# Antibody Fv design against the putative phosphatase YfbT

Target, putative phosphatase YfbT from Actinomycetota: MIAAILSDLDGTLVDSTGAVLRVWRSWMADRGVTPPSEHPHGVPAREVVEMLAPQLDATREAADLERREIADLEGVIALPGAHDLLDPAAAAGRPPVAIVTSCTGPLAHVRLRACGLAVPDVLVTSERTARVKPHPDPYLLGAHELGVDPAACVVLEDASAGIAAGRAAGMRVVAVRGTHDDDSALAGADEIFDDVAAFLATLPARMLT

Starting Fv, with heavy (HC) and light (LC) chains each numbered sequentially: VH: EVKLHQSGAELVNPGASVKISCKAPGYTSTSSLIEWVKQRPGHGLEWIGEIHLKFGTTNYNEKFKDKATFTADTSSNTAYMQLSSLTSDDSAVYYCAKFLFVYWGQGTTVTVSS VL: DIELTQSPSSMYASLGERVTITCKASQDVYYLLNWFQQKPGKSPKTLIYHADFLADGVPSRFSGSGSGQDYSLIISSLEFEDMGIYYCLQYLKYPDTFGGGTKLELK

Predicted starting complex, target first:
Amino acid sequence: MIAAILSDLDGTLVDSTGAVLRVWRSWMADRGVTPPSEHPHGVPAREVVEMLAPQLDATREAADLERREIADLEGVIALPGAHDLLDPAAAAGRPPVAIVTSCTGPLAHVRLRACGLAVPDVLVTSERTARVKPHPDPYLLGAHELGVDPAACVVLEDASAGIAAGRAAGMRVVAVRGTHDDDSALAGADEIFDDVAAFLATLPARMLT
Amino acid sequence: EVKLHQSGAELVNPGASVKISCKAPGYTSTSSLIEWVKQRPGHGLEWIGEIHLKFGTTNYNEKFKDKATFTADTSSNTAYMQLSSLTSDDSAVYYCAKFLFVYWGQGTTVTVSS
Amino acid sequence: DIELTQSPSSMYASLGERVTITCKASQDVYYLLNWFQQKPGKSPKTLIYHADFLADGVPSRFSGSGSGQDYSLIISSLEFEDMGIYYCLQYLKYPDTFGGGTKLELK
Repeated sequence: MIAAILSDLDGTLVDSTGAVLRVWRSWMADRGVTPPSEHPHGVPAREVVEMLAPQLDATREAADLERREIADLEGVIALPGAHDLLDPAAAAGRPPVAIVTSCTGPLAHVRLRACGLAVPDVLVTSERTARVKPHPDPYLLGAHELGVDPAACVVLEDASAGIAAGRAAGMRVVAVRGTHDDDSALAGADEIFDDVAAFLATLPARMLT
Repeated sequence: EVKLHQSGAELVNPGASVKISCKAPGYTSTSSLIEWVKQRPGHGLEWIGEIHLKFGTTNYNEKFKDKATFTADTSSNTAYMQLSSLTSDDSAVYYCAKFLFVYWGQGTTVTVSS
Repeated sequence: DIELTQSPSSMYASLGERVTITCKASQDVYYLLNWFQQKPGKSPKTLIYHADFLADGVPSRFSGSGSGQDYSLIISSLEFEDMGIYYCLQYLKYPDTFGGGTKLELK
């Protein structure tokens, strides 16, 4: 019996890839930062700045990146299943849903709104825990605010940091491919689907067991 | 550059309805959440609500939920607002804007005659 | 609803003066606050979004600041073309709400 669904935002419910990469490319150029071979998706901006440019003031730079990301909503669109998962009218007979994201509160709100998605009552944003993904703290806070046992939660994720966080929280992790060509970033997930819509199609059968 | 184009001014009778259009340029359809705003002389600006051009989802200011109805035509990137049961209080300039409120339409003046 | 209180409601200022207009929200709006200028007969023009981000094509004499409930629009050196009415808007929580406006006139 699934007691709650705890979903990541970017890459899981929302495709923000173009906007994220545009913003980080511009920021790295402005700061003279060497681009990594692969952007560490699912990690808050402050932590990424600390990884890429430890000489910079991570608090100040994360604020600048947030402003840039809020300003760039071009191509930000809901992924399959996001409207269904978050629609209050579709919630009857389903477990409660929280969002657990590496976005700040303001960024999560504008991305959800830009996609026409409802904001769930429980929205765990990066500033709400001292330890961020891949630590379990964000997912544990989501379960706590929903009033459910972590062991009865399902995590929806698309990134290795979030998958690790969900597993560390003792939760079942369902990964979604999104736009990935292979499953290497999804290692550690208990199950893999193409998108949230495909997972939701299996949900009625899961609720009967 | 994004330009939102609204339909022209309307002079209408009390009790009638009016439908205002707001056309967004091409590429905005994938991220086009359209906001509607009312401005009466001396009363500032009031948010009426919004509609997503692709998904059709709407959010209304409770003050206007019985006054305004939003629809969209995805194929033409056009949002519509219908105002019903018009009274003199509905005489105003109506704007559309793209969410984040960075790009605004030119406004549509609605005048409700006696 | 989140109320936005602008101060002052109107003011006179001289060319070259530094002008500060404030917007106080009834609760924290987490930087999701914009500033607009409206000239007579024209649609609103966005100057600042996300509290302090300058919109494209807006002169650098405009800036925004603030956090929490308290936000400011600053014009570092007033120019003749800056006359008009200035509004703030919050878009954190539905319904979106505007401040009452600040009319800026040349002294």

All structures and outcomes here are unverified computational predictions, not measurements.

## Round 1: HC F55Y + HC F99W

Predicted affinity after HC F55Y + HC F99W stood far above that of the starting design, and this variant became the incumbent. In CDR-H2, Y55 kept phenylalanine's packing against target A78, H83 and C115 and added a hydrogen bond to the A78 backbone, presumably through its hydroxyl. In CDR-H3, F99 had covered target L73, V110, R113 and A114, whereas W99 rested only on R113 in this model. HC K98 lost its salt bridge to target E74. The new hydrogen bond may explain the gain, though neither replacement was tested alone.

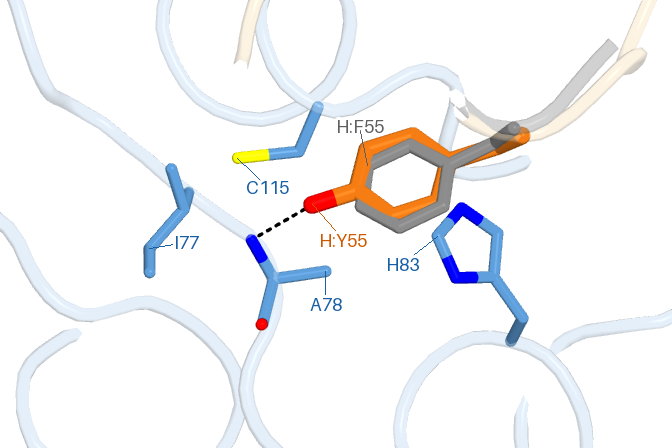
HC F55Y beside target I77, A78, H83 and C115, with the old side chain gray, the new one orange and target residues blue. Throughout, dashed lines are the polar contacts of just the one model drawn; the text goes by what most predictions agree on, which may be fewer bonds.

## Round 2: HC S31T + HC H52N + LC Y94L

By the model's reckoning, HC S31T + HC H52N + LC Y94L gave a weaker binder than the incumbent. The HC replacements removed hydrogen bonds to the backbone of target V76 and A114, respectively, and LC L94 kept target R113 but lost H109. HC Y55 also stopped packing against target A78 and H83. New hydrogen bonds from HC T30 and HC W99 apparently did not compensate.

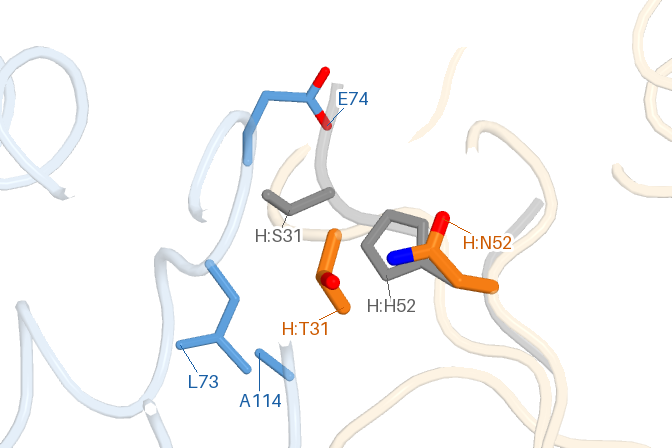
HC H52N and HC S31T near target L73, E74 and A114, with the old binder laid onto the new pose.

## Round 3: HC F101D + LC Y31F + LC Y91F

HC F101D + LC Y31F + LC Y91F was a predicted gain for binding, and all three were carried forward. HC 101 made no lasting target contact before or after. LC 31 leaned on target R67 with either ring, and LC 91 only grazed the surface around target R113. HC H52 shifted its packing from target C115 to G116. These small differences did not explain the gain.

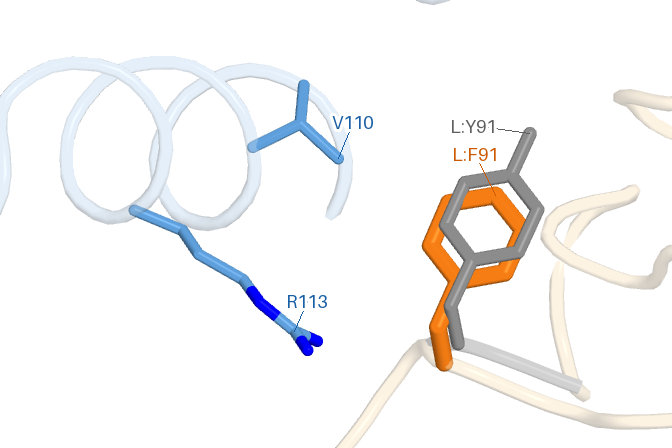
LC Y91F near target V110 and R113.

## Round 4: HC L33Y + LC F91L

With HC L33Y + LC F91L in place, the Fv plausibly bound much worse, according to the model. HC Y33 lay against target R113 as leucine had, and LC L91 gained a backbone hydrogen bond to that arginine. The contacts offered no clear cause, although a larger ring at HC 33 may have crowded the site.

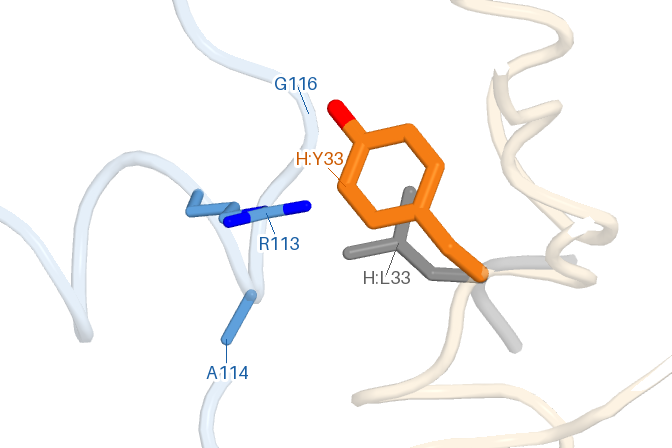
HC L33Y beside target R113, A114 and G116.

## Round 5: HC Y55H + LC Y94L

Against the incumbent, HC Y55H + LC Y94L likely lost heavily on predicted binding. The shorter histidine retained target H83 but gave up C115 and A78, including the backbone hydrogen bond. LC Y94 had both packed against and hydrogen-bonded to target R113, which leucine hardly reached. Either loss could have contributed.

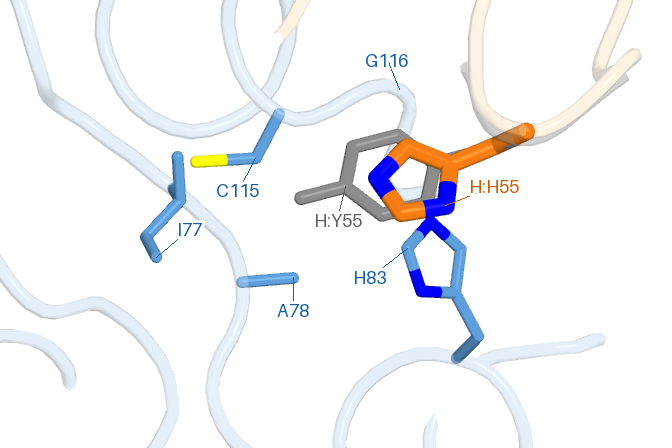
HC Y55H among target I77, A78, H83, C115 and G116.

## Round 6: HC Y55L + LC F31Y

Computed affinity after HC Y55L + LC F31Y fell far below the incumbent's. HC L55, with neither ring nor hydroxyl, kept only target H83. LC Y31 still met target R67, so HC 55 was the likelier source of the drop.

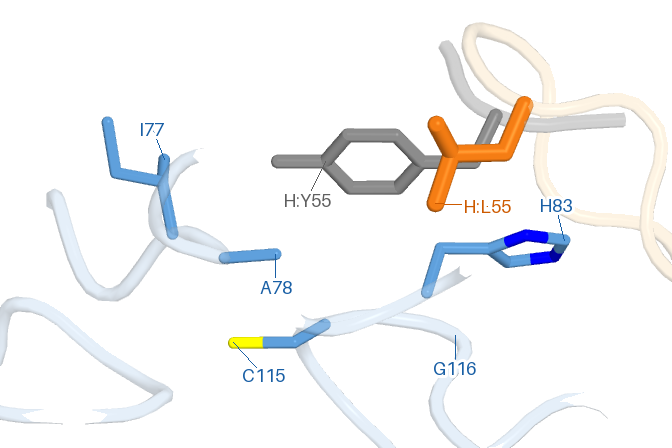
HC Y55L among target I77, A78, H83, C115 and G116.

## Round 7: HC Y55L + LC L32Y + LC F53Y

The model judged HC Y55L + LC L32Y + LC F53Y a much weaker binder than the incumbent. HC L55 traded all of tyrosine's contacts for packing against target G116. LC Y32 kept target P106, lost V110 and hydrogen-bonded to the L107 backbone, while LC Y53 reached target R67 as well as A71. Nearby, LC Y30 left target P106 and LC H50 lost its backbone hydrogen bond to target R67. The added contacts seemed unable to offset these losses.

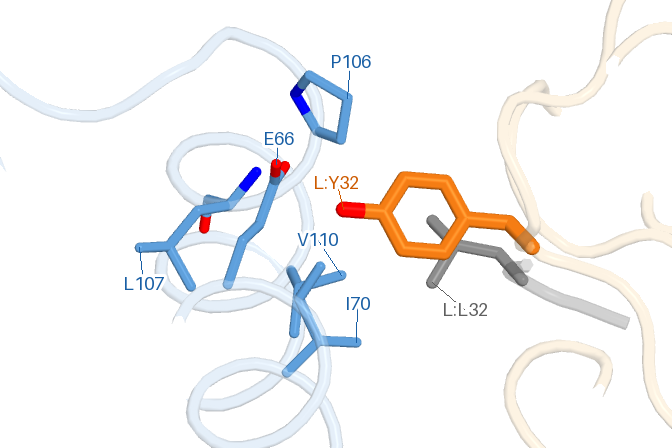
LC L32Y near target E66, I70, P106, L107 and V110.

## Round 8: HC S29D + LC L32Q

HC S29D + LC L32Q was a predicted loss for binding. HC S29 had made no stable contact, and aspartate put a negative charge near target E74. LC Q32 touched target H109 in place of leucine's nonpolar partners, P106 and V110. Charge repulsion and lost hydrophobic packing were both plausible causes.

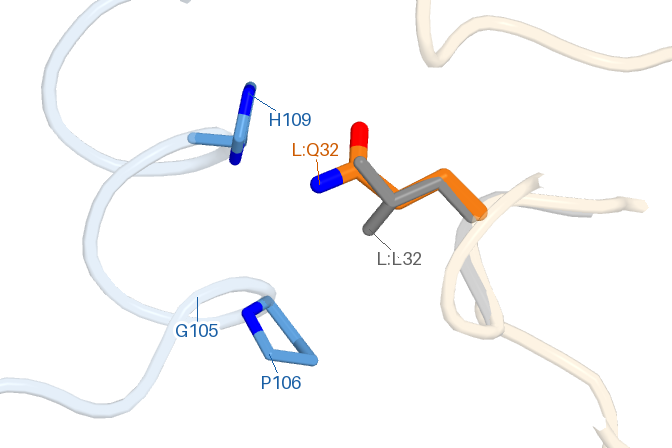
LC L32Q near target G105, P106 and H109, with the old binder laid onto the new pose.

## Round 9: HC Y55F + HC W99F + LC F31Y

With HC Y55F + HC W99F + LC F31Y in place, the Fv plausibly bound far worse in the prediction. All three restored starting residues. In the incumbent, HC Y55 hydrogen-bonded to target A78, HC W99 now spanned target L73, V110, R113 and A114, and LC F31 met target R67. The variant could not be placed reliably on the target, so its contacts were unknown, but the outcome agreed with round 1.

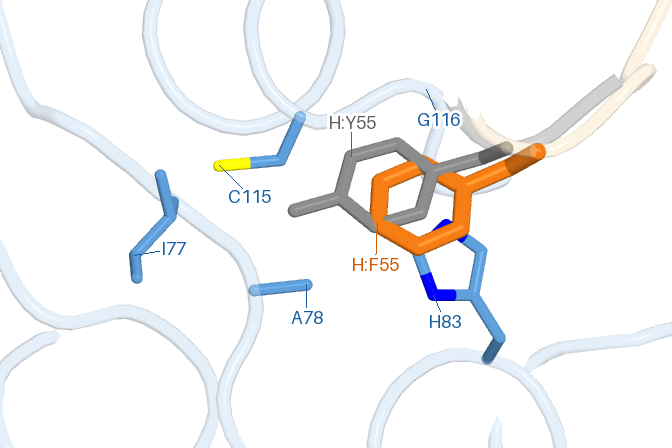
HC Y55F with target I77, A78, H83, C115 and G116.

## Round 10: HC W99G + LC F91A

Against the incumbent, HC W99G + LC F91A likely lost on modelled binding. Glycine abandoned all four of tryptophan's target partners. HC L100 picked up target R113 and LC A91 made a backbone hydrogen bond to it, which may have softened the loss of so much nonpolar surface.

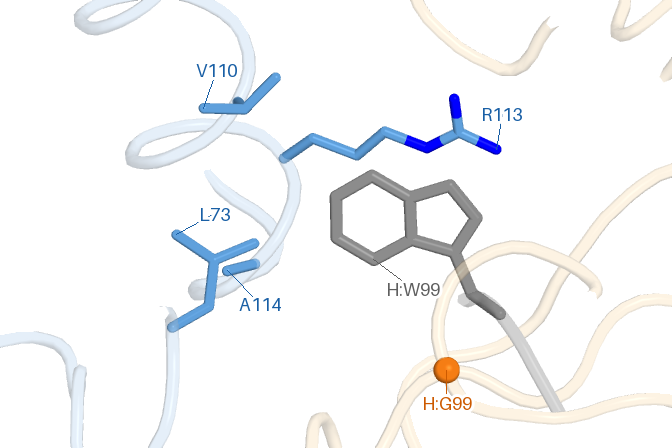
HC W99G near target L73, V110, R113 and A114.

## Round 11: HC K54S + HC L100P

Predicted affinity after HC K54S + HC L100P stood about level with that of the incumbent, which was retained. HC K54 had only brushed target I77, and HC L100 target L73. Neither new residue held a contact, suggesting that these side chains had contributed little.

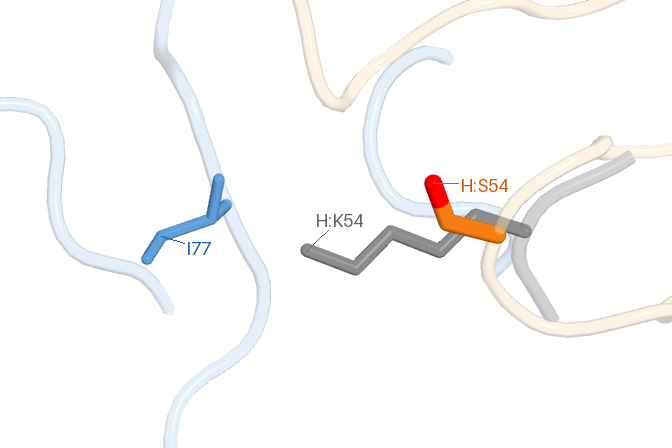
HC K54S near target I77.

## Round 12: HC Y55V + HC W99F + LC F53E

By the model's reckoning, HC Y55V + HC W99F + LC F53E made a far weaker binder than the incumbent. HC V55 kept only target H83, HC F99 held no consistent contact, and LC E53 scarcely met target A71, a nonpolar partner better suited to phenylalanine. Three aromatic contacts eroded together, so blame could not be apportioned.

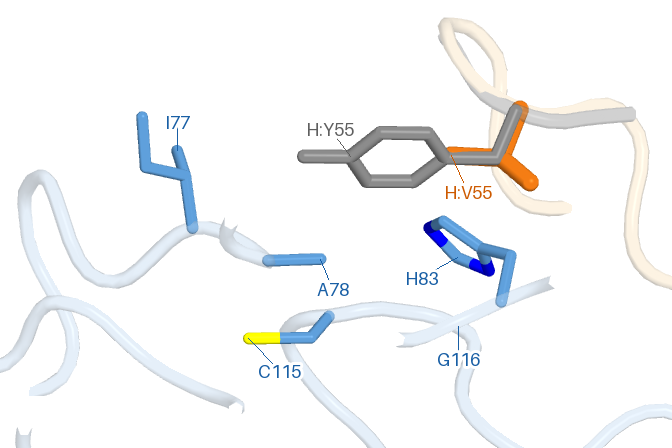
HC Y55V among target I77, A78, H83, C115 and G116.

## Round 13: HC L100W + LC Y94K + LC D96E

HC L100W + LC Y94K + LC D96E was a large predicted loss for binding. No dependable pose emerged to explain it. LC Y94 and LC D96 had held target R113 by a hydrogen bond and a salt bridge. Lysine might repel that arginine, the longer glutamate might misalign the bridge, and tryptophan might not fit where HC L100 had skimmed target L73.

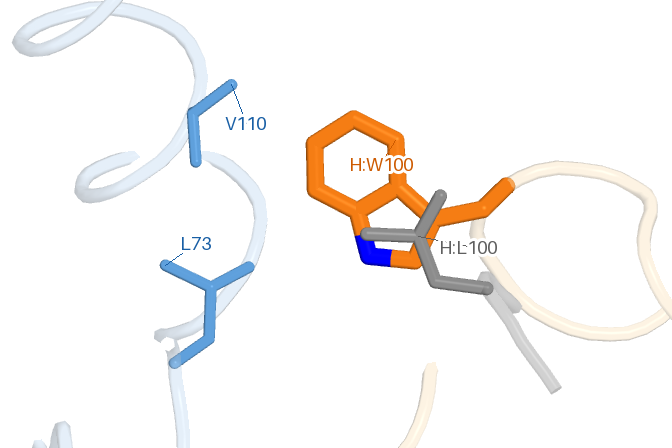
HC L100W with target L73 and V110.

## Round 14: HC L33F + LC Y30D + LC F53L

With HC L33F + LC Y30D + LC F53L in place, the modelled Fv plausibly bound worse. HC F33 kept target R113 and added G116. LC D30 gave up tyrosine's packing against target P106 and sat near the like-charged E127, while LC L53 moved from target A71 to R67. LC F31 and LC L32 lost target R67 and V110, respectively, so weaker light-chain packing and repulsion may both have mattered.

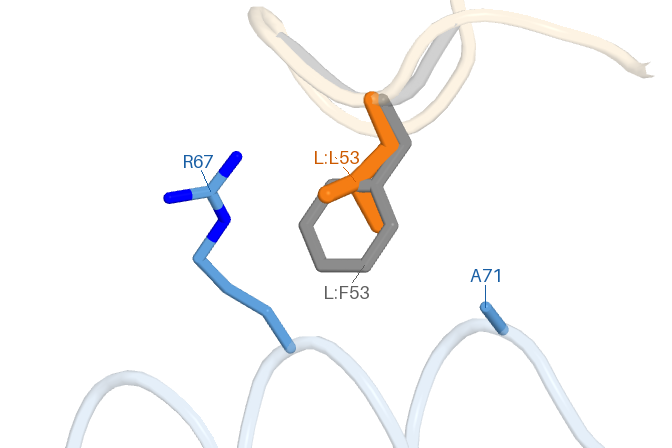
LC F53L near target R67 and A71, with the old binder laid onto the new pose.

## Round 15: HC S31F + LC L32Y

Against the incumbent, HC S31F + LC L32Y likely lost on predicted binding. HC F31 packed against target L73 and A114, where serine had only grazed V76 and A114. LC Y32 kept target P106 and V110, adding I70 and a hydrogen bond to the P106 backbone. Both rings gained contacts, which left the loss unexplained.

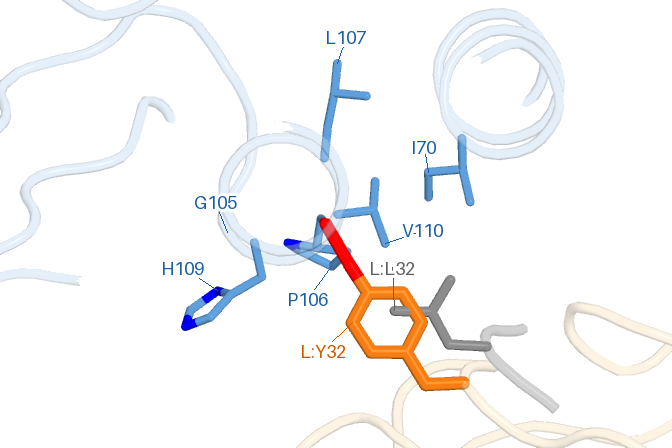
LC L32Y near target I70, G105, P106, L107, H109 and V110.

## The best design

The round 3 variant was best overall and was predicted to bind far better than the start. It carried HC F55Y + HC F99W + HC F101D + LC Y31F + LC Y91F.

Final sequence: VH: EVKLHQSGAELVNPGASVKISCKAPGYTSTSSLIEWVKQRPGHGLEWIGEIHLKYGTTNYNEKFKDKATFTADTSSNTAYMQLSSLTSDDSAVYYCAKWLDVYWGQGTTVTVSS VL: DIELTQSPSSMYASLGERVTITCKASQDVYFLLNWFQQKPGKSPKTLIYHADFLADGVPSRFSGSGSGQDYSLIISSLEFEDMGIYYCLQFLKYPDTFGGGTKLELK

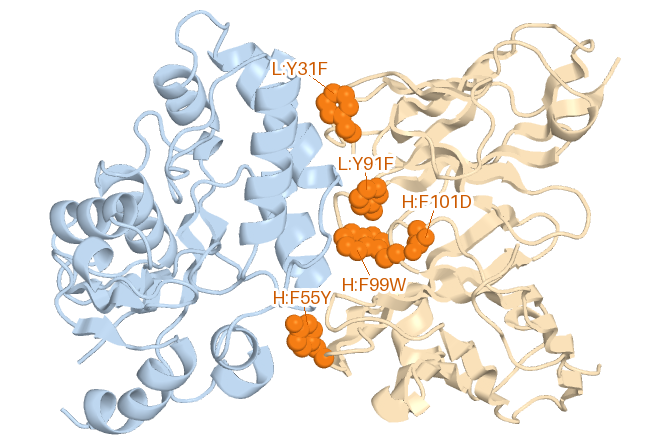
The final complex, with the target pale blue, the binder pale orange and side chains that differ from the start as orange spheres.

## What the target wants from a binder

The predictions favored surrounding the helical target residue R113 with acids at HC E35, HC E50 and LC D96, plus packing from HC L33 and a hydrogen-bonding ring at LC Y94. Tryptophan at HC 99 covered that arginine and the nonpolar patch of target L73, V110 and A114.

The most consistent preference was for tyrosine at HC 55, whose ring and hydroxyl suited target A78, H83 and C115. Every variant that replaced it had much weaker predicted binding, though each also carried other changes. HC H52 and HC T57 added hydrogen bonds to the exposed backbone of target A114 and G116.

On the light chain, the model favored LC Y30 and a compact, nonpolar LC L32 over target P106 and V110. LC F31, H50, D52 and F53 covered the target helix from R67 to A71, with the aspartate pairing with R67.

The predictions argued against acids near target E74 or E127, a lysine beside target R113, and aromatic rings at HC 33 or LC 32, all seen only in combinations. Serine at HC 54 and proline at HC 100 were tolerated together, and extra contacts were no guarantee of better predicted binding.